Client: The target is the mycothiol-dependent maleylpyruvate isomerase metal-binding domain-containing protein from Micrococcales, and the binder is a 74-residue minibinder.

Target sequence: MVWQSIDVEREALADQLAQVDEAQWSTPSLCAGLTVREVLAHLTVSGAVSGPRWFAGVVRARFDFDKQVEDRLREQLGTSSSETLSRFRSTIGSRTSPPLPRLALLGEMVVHGEDIRRPLGLVRDYPAAALVALLRYYAGTNQVVIAKKRVRGLRLEAVDTGISLGEGDVVRGSTVALIMAMTGRSAYCAELTGPGVAELEARTS

Starting binder sequence: DEAELERMLSLALAVLSGDRSPEIQKQAKKLYNKINGIDEDNDDEEYQEYVKDYDVENMGYFLLYDYIKRKREQ

Predicted starting complex, target first:
């Protein structure tokens, strides 16, 4: 289930990015400090670097986890945007994974997919089952990104999928907007309504 | 706590050394799910399809990686 969902997201993103102009690759993403091209290279790492190789890189970085992430990203950029895209396409079908749950990899595809798509004016209608699973995942953990803490004391109401999670002041909107806001992308708070939105937006800034 | 960290390391090393006994896998998976907020008891069949599959070796590396991170934060 999850690997098929990951490959669906990989292919959809690659196909959309094949249509963008060269200048658009340097567009700032919603992932602070990274361009669209750099975010795509990051996603390539998730499909190209195994657990043992990831751990070896952490040792080489003297346990500087931020440096490890940066080093792996730089390896996947290639010499051009065309090569960046080609390296990403090569992950379709790959079952190589860093030491993360498979659902977290799907979350990387959705969240960083939005980090790319939104600044470029691209849209994707993600499968509802994947969005529901991811909303539950991010509400239950801070492991990949500080998400559980960010929505503490709030009630999330996803109007498109019908799922509700948590207790407190209501934050209501699309499942993808809830996921993006709780993972720190304040731009999506404009798509949310309810008494909890101001608090959530303050936590994302 | 320190006891949980020692157990995490023990399970990670057992898994990575090739121990595939049902009890070791059960204990490692339970800890892995706890850390990742995965709810094994959720009745949603579609959710369970997203969380039931795992790679035993990858789980071992996750537990080792998380152990190292927690020790450095102490």
């Amino acid at each position: 289930m999850v690997w098929q969902s990951i490959d669906v997201e990989r292919e959809a993103l690659a196909d959309q990015l094949a249509q963008v102009d060269e200048a658009q690759w340097s567009t700032p993403s919603l992932c602070a400090g990274l361009t669209v091209r750099e975010v795509l290279a990051h996603l390539t790492v998730s499909g190209a670097v195994s657990g043992p190789r990831w751990f070896a890189g952490v040792v080489r970085a003297r346990f500087d986890f931020d440096k490890q992430v940066e080093d792996r990203l730089r390896e996947q950029l290639g010499t051009s945007s065309s090569e960046t895209l080609s390296r990403f396409r090569s992950t379709i079908g790959s079952r190589t994974s860093p030491p993360l749950p498979r659902l977290a990899l799907l979350g990387e595809m959705v969240v960083h997919g939005e980090d790319i798509r939104r600044p470029l004016g691209l849209v994707r209608d993600y499968p509802a089952a994947a969005l529901v699973a991811l909303l539950r995942y991010y509400a239950g953990t801070n492991q990949v990104v500080i998400a559980k803490k960010r929505v503490r004391g709030l009630r999330l109401e996803a109007v498109d999928t019908g799922i509700s999670l948590g207790e407190g002041d209501v934050v209501r909107g699309s499942t993808v907007a809830l996921i993006m806001a709780m993972t720190g992308r304040s731009a999506y708070c404009a798509e949310l309504t309810g008494p909890g939105v101001a608090e959530l937006e303050a936590r994302t800034s | 706590d320190e006891a949980e960290l020692e157990r995490m390391l023990s399970l990670a090393l057992a898994v990575l050394s090739g121990d595939r006994s049902p009890e070791i896998q059960k204990q490692a998976k339970k800890l892995y799910n706890k850390i990742n907020g995965i709810d094994e008891d959720n009745d949603d069949e579609e959710y369970q399809e997203y969380v039931k599959d795992y790679d035993v070796e990858n789980m071992g590396y996750f537990l080792l990686y998380d152990y190292i991170k927690r020790k450095r934060e102490q």

Consultant: Everything reported here, the structures as well as the changes in binding, is a prediction and not a measurement.

Client: The first mutant changes three binder residues at once: Y50L in helix 3, with Y61G and D66Q in helix 4. How does it fare?

Consultant: It is computed to be strongly unfavorable, so the starting design remains the parent. There, Tyr50 spreads over target residues Met1, Val2, Leu103, Leu106, Ala129, Ala130 and Ala133, and hydrogen-bonds to Ser5 and to the backbone of Ala130. Tyr61 lies against the target's Gly51 and Pro52, and Asp66 hydrogen-bonds to Gln143. The mutant has no reliable predicted placement, so its new contacts can't be read. Losing two large aromatic side chains probably hurts, but nothing here separates the three mutations.

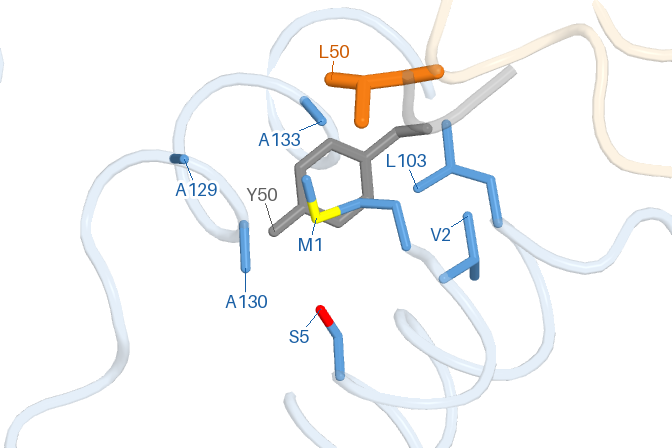
Y50L laid onto the earlier design's pose, with the old side chain in gray, the new one in orange, and target residues Met1, Val2, Ser5, Leu103, Ala129, Ala130 and Ala133 in blue. These views use one predicted model apiece and draw its polar contacts as dashes; the discussion ignores those that don't recur across predictions.

Client: Next, E46D in helix 3 is combined with Y61A and R72H in helix 4. What does that do?

Consultant: This one is computed to be neutral, and the parent stays. Glu46 hardly meets the target, whereas Asp46 rests on Ala129. Ala61 gives up Tyr61's contacts with Gly51 and Pro52 and touches Pro99 instead. His72 stays against Phe63, just as Arg72 does. Elsewhere, binder Tyr65 gains a hydrogen bond to Trp54, while Tyr50 loses the one to the backbone of Ala130. Gains and losses may simply offset each other.

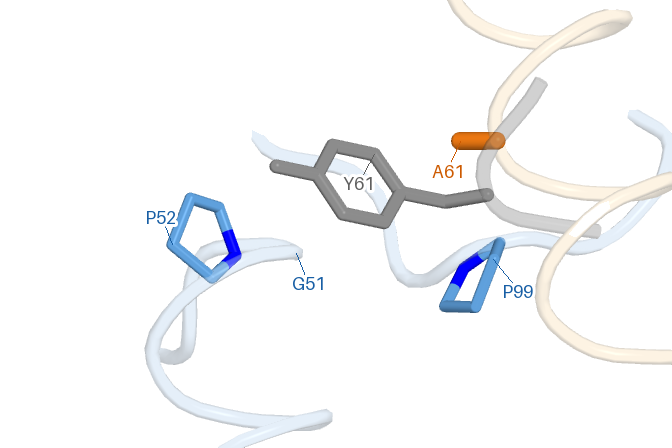
Y61A, with target residues Gly51, Pro52 and Pro99.

Client: Now a single mutation, D44L, in the loop between helices 2 and 3. Favorable or not?

Consultant: D44L is computed to be favorable, and the mutant becomes the new parent. Asp44 only grazes Val132 and Arg136 on the target. Leu44 settles against both and reaches Ile163 too. An apolar side chain likely suits Val132 and Ile163 better than a charged one. Around it, binder Asp39 forms a salt bridge with Arg136, and the backbone hydrogen bond to Thr141 passes from Ile35 to Asn36. Glu49 loses its contact with Met1.

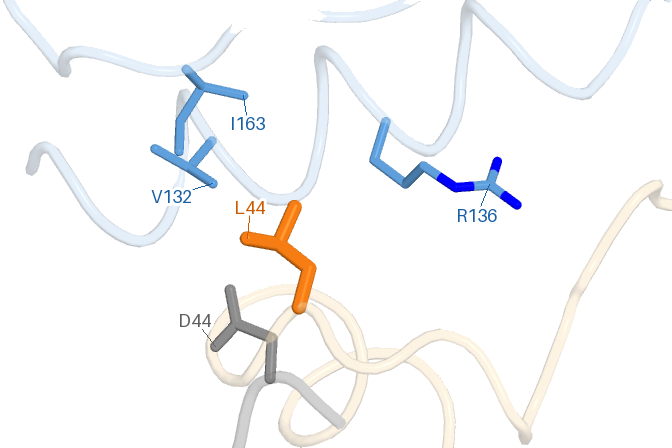
D44L, with target residues Val132, Arg136 and Ile163.

Client: With Leu44 in place, take Y32F in helix 2, D39N in the loop after it, and Y50F in helix 3. What is the result?

Consultant: No real change is computed: the mutant is neutral and isn't carried forward. Phe32 covers the target's Pro101 as Tyr32 does. Asn39 has no charge and loses the salt bridge with Arg136, but binder Asp43 forms one in its place. Phe50 gives up the hydrogen bond to Ser5, yet keeps its place among Val2, Leu103, Leu106, Ala130 and Ala133 and adds Met1. The replacement salt bridge may be part of why the sum is even.

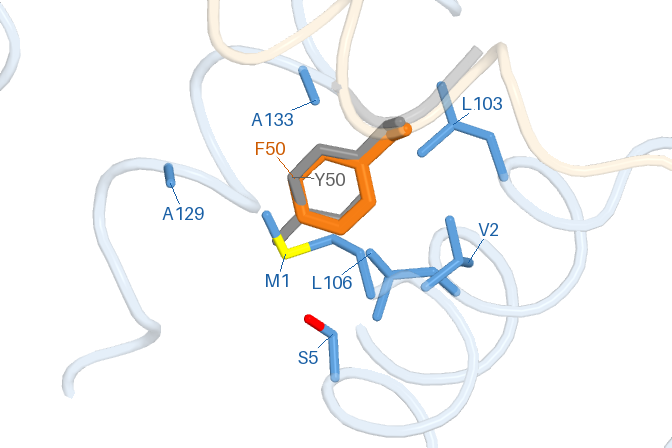
Y50F, with target residues Met1, Val2, Ser5, Leu103, Leu106, Ala129 and Ala133.

Client: What about N42L, alone, in the loop that follows helix 2?

Consultant: It is computed to be unfavorable by a large margin, and the parent is kept. Asn42 sits against the target's Arg136. The mutant has no dependable predicted pose, so where Leu42 would go is unknown. A plausible reason is polarity: leucine can't offer a charged arginine the polar partner that asparagine can.

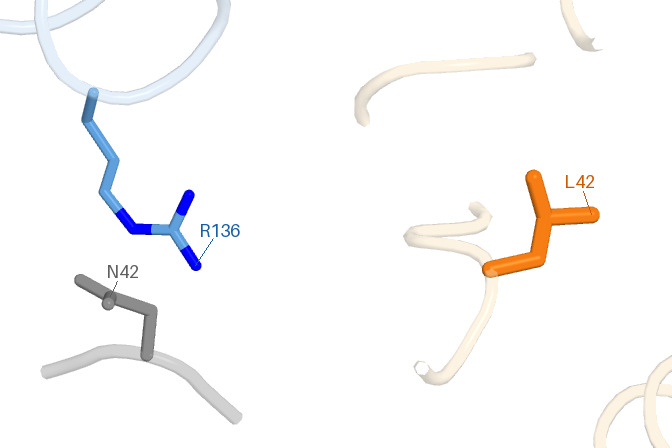
N42L laid onto the earlier design's pose, with target residue Arg136.

Client: Then Y32F again, this time paired with E46F in helix 3?

Consultant: That pair is computed to be strongly unfavorable, leaving the parent unchanged. Phe32 still covers Pro101. Glu46 touches Ala129 and Val132 on the target, while Phe46 shifts to Met1, Val2, Ser5, Leu106 and Ala133. The binder also loses Asp39's salt bridge with Arg136, Asn42's contact with the same arginine, and Tyr47's contact with Tyr137. Phe46 gains plenty of apolar contact, so the contacts alone don't explain so large a penalty.

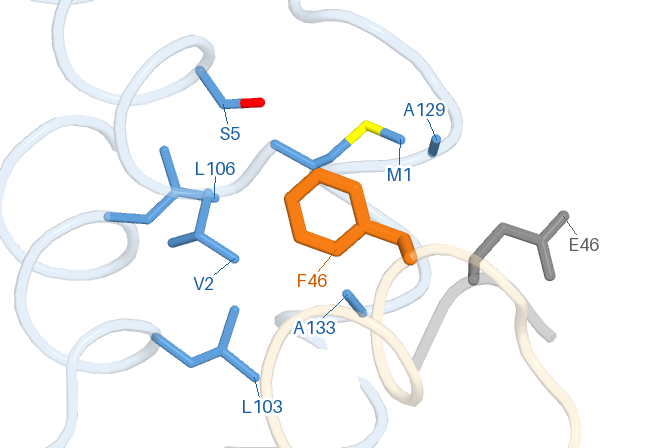
E46F, with target residues Met1, Val2, Ser5, Leu103, Leu106, Ala129 and Ala133.

Client: And if position 32 becomes methionine, Y32M, with nothing else changed?

Consultant: Y32M is computed to be unfavorable, plainly though not drastically, so the parent stands. Tyr32 lies on the target's Pro101, but Met32 finds no lasting contact there. A flat aromatic ring probably suits a proline better than a flexible, unbranched chain. The mutant also loses the salt bridge between binder Asp55 and Arg102. Small gains, such as Ile38 against Tyr137, don't make up for it.

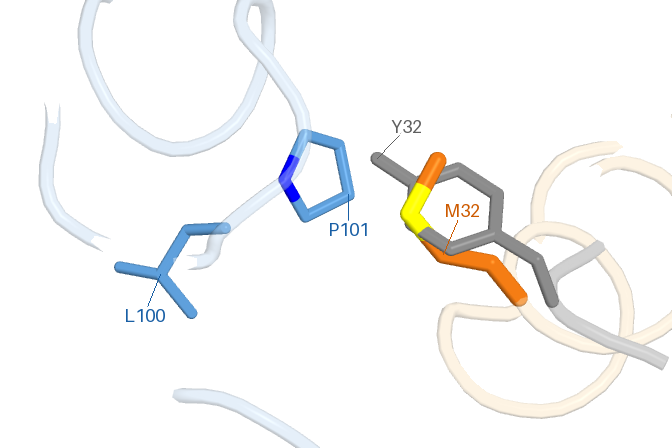
Y32M, with target residues Leu100 and Pro101.

Client: Two acids in the loop between helices 3 and 4 are replaced together next: D53W and D55Y. How do they do?

Consultant: Badly: the double mutant is computed to be strongly unfavorable, and the parent is retained. Asp53 and Asp55 both form salt bridges with the target's Arg102, and Asp53 also touches Val2. No trustworthy pose is predicted for the mutant. Removing two negative charges beside an arginine is the likely problem, though the share of each mutation is unknown.

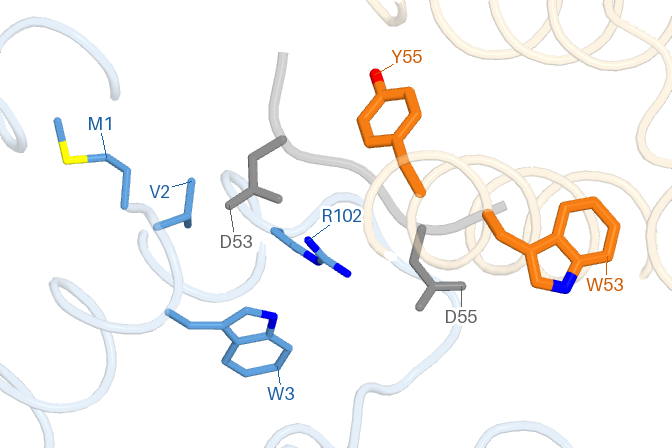
D53W and D55Y laid onto the earlier design's pose, with target residues Met1, Val2, Trp3 and Arg102.

Client: What does I38F do, in the loop just after helix 2?

Consultant: Its effect is computed to be neutral, so the parent doesn't change. Ile38 touches Pro101, and Phe38 keeps that contact while adding Tyr137. At the same time, the binder loses Asn36's backbone hydrogen bond to Thr141 and Asp39's salt bridge with Arg136. The extra aromatic contact may be paid for by those polar losses.

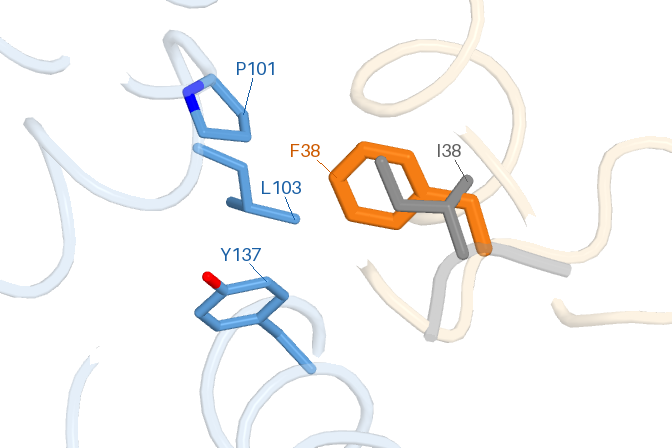
I38F, with target residues Pro101, Leu103 and Tyr137.

Client: In helix 4, F62L and I68V both trim apolar side chains. What is predicted?

Consultant: Together they are computed to be neutral, and the parent remains. Phe62 rests on the target's Pro99 and Gln143, which Leu62 only just meets. Val68 keeps Phe63 but loses Phe55. Asp66 loses its hydrogen bond to Gln143. In return, the side chain of Asn58 hydrogen-bonds to the backbone of Ser97, and both Asn58 and Tyr61 move onto Pro99. These new contacts may compensate for the trimming.

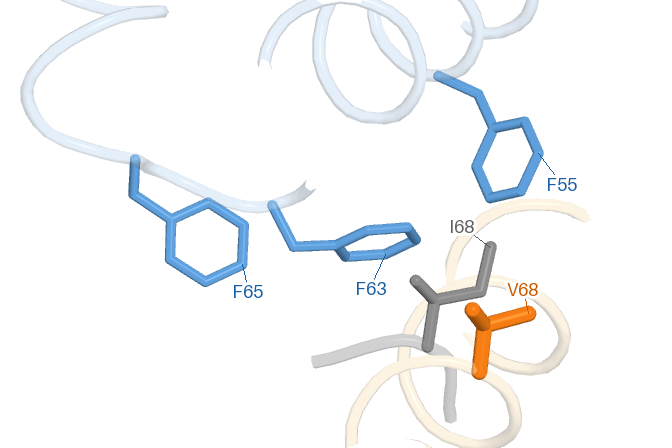
I68V, with target residues Phe55, Phe63 and Phe65.

Client: And V51L, in helix 3?

Consultant: V51L is computed to make no appreciable difference, and it isn't adopted. Val51 and Leu51 alike only skim the target's Leu103. A slightly larger apolar side chain at the margin probably has little to work with.

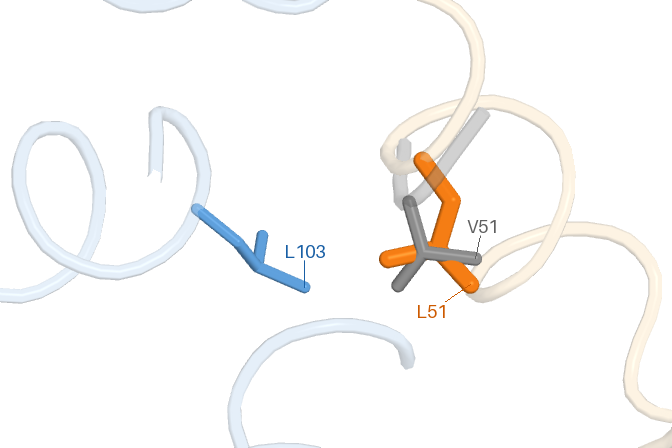
V51L, with target residue Leu103.

Client: Now Y32F, E46F and Y50F are made together. What happens?

Consultant: The triple mutant is computed to be favorable and becomes the new parent. Phe32 covers Pro101 and reaches Leu100. Phe46 lies among Leu106, Ala129, Ala130 and Ala133, while Phe50 takes Val2, Ile6, Arg102, Leu103 and Leu106. Tyr50's hydrogen bond to Ser5 is gone, as is Asp55's salt bridge with Arg102. Y32F with E46F, lacking Y50F, is strongly unfavorable in the same parent, so Y50F makes the difference in this setting. Perhaps two purely apolar rings share this greasy patch better than a phenylalanine and a tyrosine do.

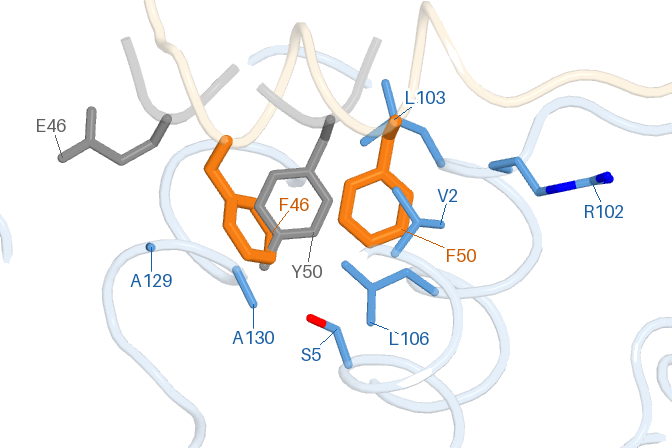
Y50F and E46F, with target residues Val2, Ser5, Arg102, Leu103, Leu106, Ala129 and Ala130.

Client: On that background, what does F62V in helix 4 do?

Consultant: F62V is computed to be highly unfavorable, and the parent holds. Val62 still touches the target's Pro99, as Phe62 does, and adds Leu100. Asp66 even gains a hydrogen bond to Gln143. Phe32 loses Leu100, Ile38 loses Tyr137 and Asp53 loses its packing on Arg102. Valine is much smaller than phenylalanine, but these contacts don't account for so large a drop.

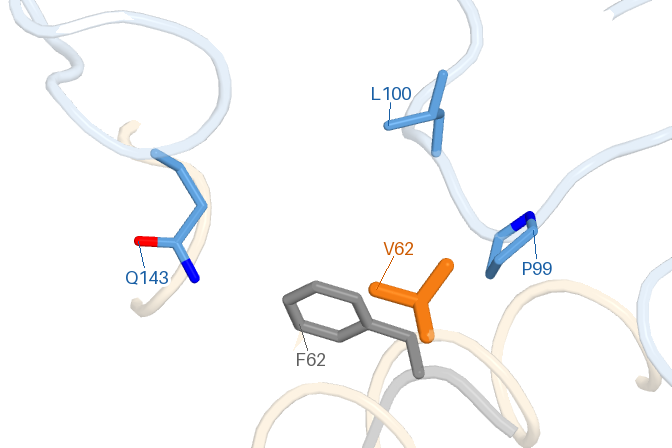
F62V, with target residues Pro99, Leu100 and Gln143.

Client: Next, L44D puts the original aspartate back in the loop, together with Y65L in helix 4. Which way does that go?

Consultant: The pair is computed to be favorable, and it becomes the parent. Leu44 touches Val132, Ala133 and Arg136, whereas Asp44 now forms a salt bridge with Arg136. Tyr65 lies against Trp54, Phe55, Val58 and Phe63; Leu65 holds Phe55 and Val58 and picks up Phe65. Asp66 also gains a hydrogen bond to Gln143, while Asp43 loses its salt bridge with Arg136. The new charge pairing at position 44 may help, but the two mutations aren't tested apart.

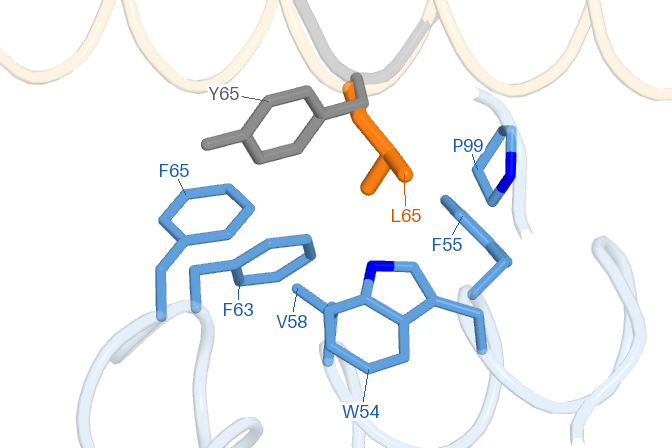
Y65L, with target residues Trp54, Phe55, Val58, Phe63, Phe65 and Pro99.

Client: And N36R in helix 2, with F46L in helix 3 and E57R in helix 4?

Consultant: This combination is computed to be strongly unfavorable, so it is dropped. In the parent, Asn36 touches Pro101 and its backbone hydrogen-bonds to Thr141, Phe46 fills the patch around Leu106 and the alanines, and Glu57 hardly meets Pro52. No reliable pose is predicted for the mutant. Leucine's smaller apolar surface at position 46 may contribute, but the three mutations can't be told apart.

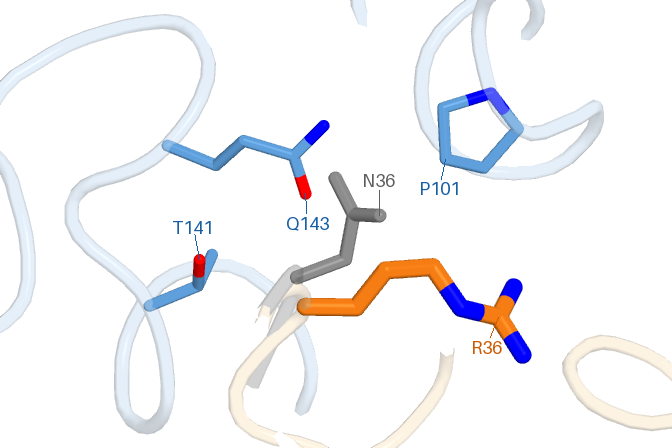
N36R, with target residues Pro101, Thr141 and Gln143.

Client: Which design is the best overall, then?

Consultant: The one with Asp44 restored and Leu65 added. It differs from the start by Y32F, E46F, Y50F and Y65L, and is computed to be far more favorable than that start.

Final binder sequence: DEAELERMLSLALAVLSGDRSPEIQKQAKKLFNKINGIDEDNDDEFYQEFVKDYDVENMGYFLLLDYIKRKREQ

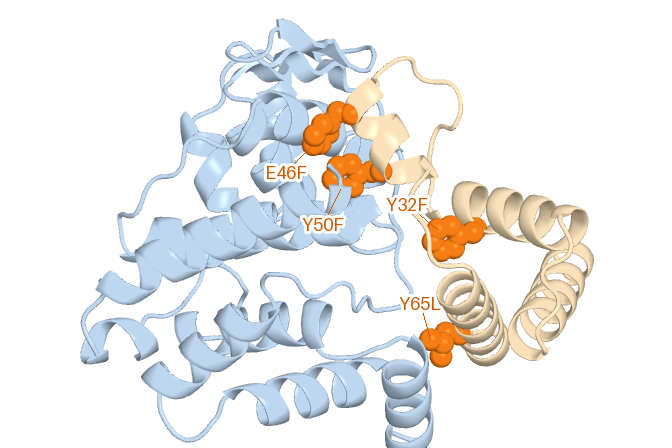
The whole final complex, with the target in pale blue, the binder in pale orange, and the side chains that differ from the start as orange spheres.

Client: What does this target want from a binder?

Consultant: The predictions favor a large apolar center with polar and acidic residues around it. At position 50, an aromatic ring belongs among Val2, Leu103 and Leu106; Tyr and Phe both serve, while Leu appears only in a failed triple. Phe46 is favored alongside Phe50, but not alongside Tyr50. Position 32 wants an aromatic ring on Pro101, not methionine.

The target's arginines call for a different chemistry. Asn42 should stay polar near Arg136, and acids at 53 and 55 suit Arg102, although only Asp53 keeps its salt bridge in the final design. Position 44 stays open: Leu is favorable alone early on, and Asp is favorable later together with Y65L.

Along helix 4, Phe62 is best kept. Valine there is strongly unfavorable, while leucine is tolerated alongside I68V. Leu65 suits the apolar stretch of Phe55, Val58 and Phe65, though its own share of the gain is untested. Asn58 and Asp66 add hydrogen bonds to the Ser97 and Pro98 backbone and to Gln143. Positions 38 and 51 tolerate a larger apolar side chain without benefit.

Above all, avoid stripping the acids that face Arg102, putting leucine at 42, or shrinking Phe62 to valine.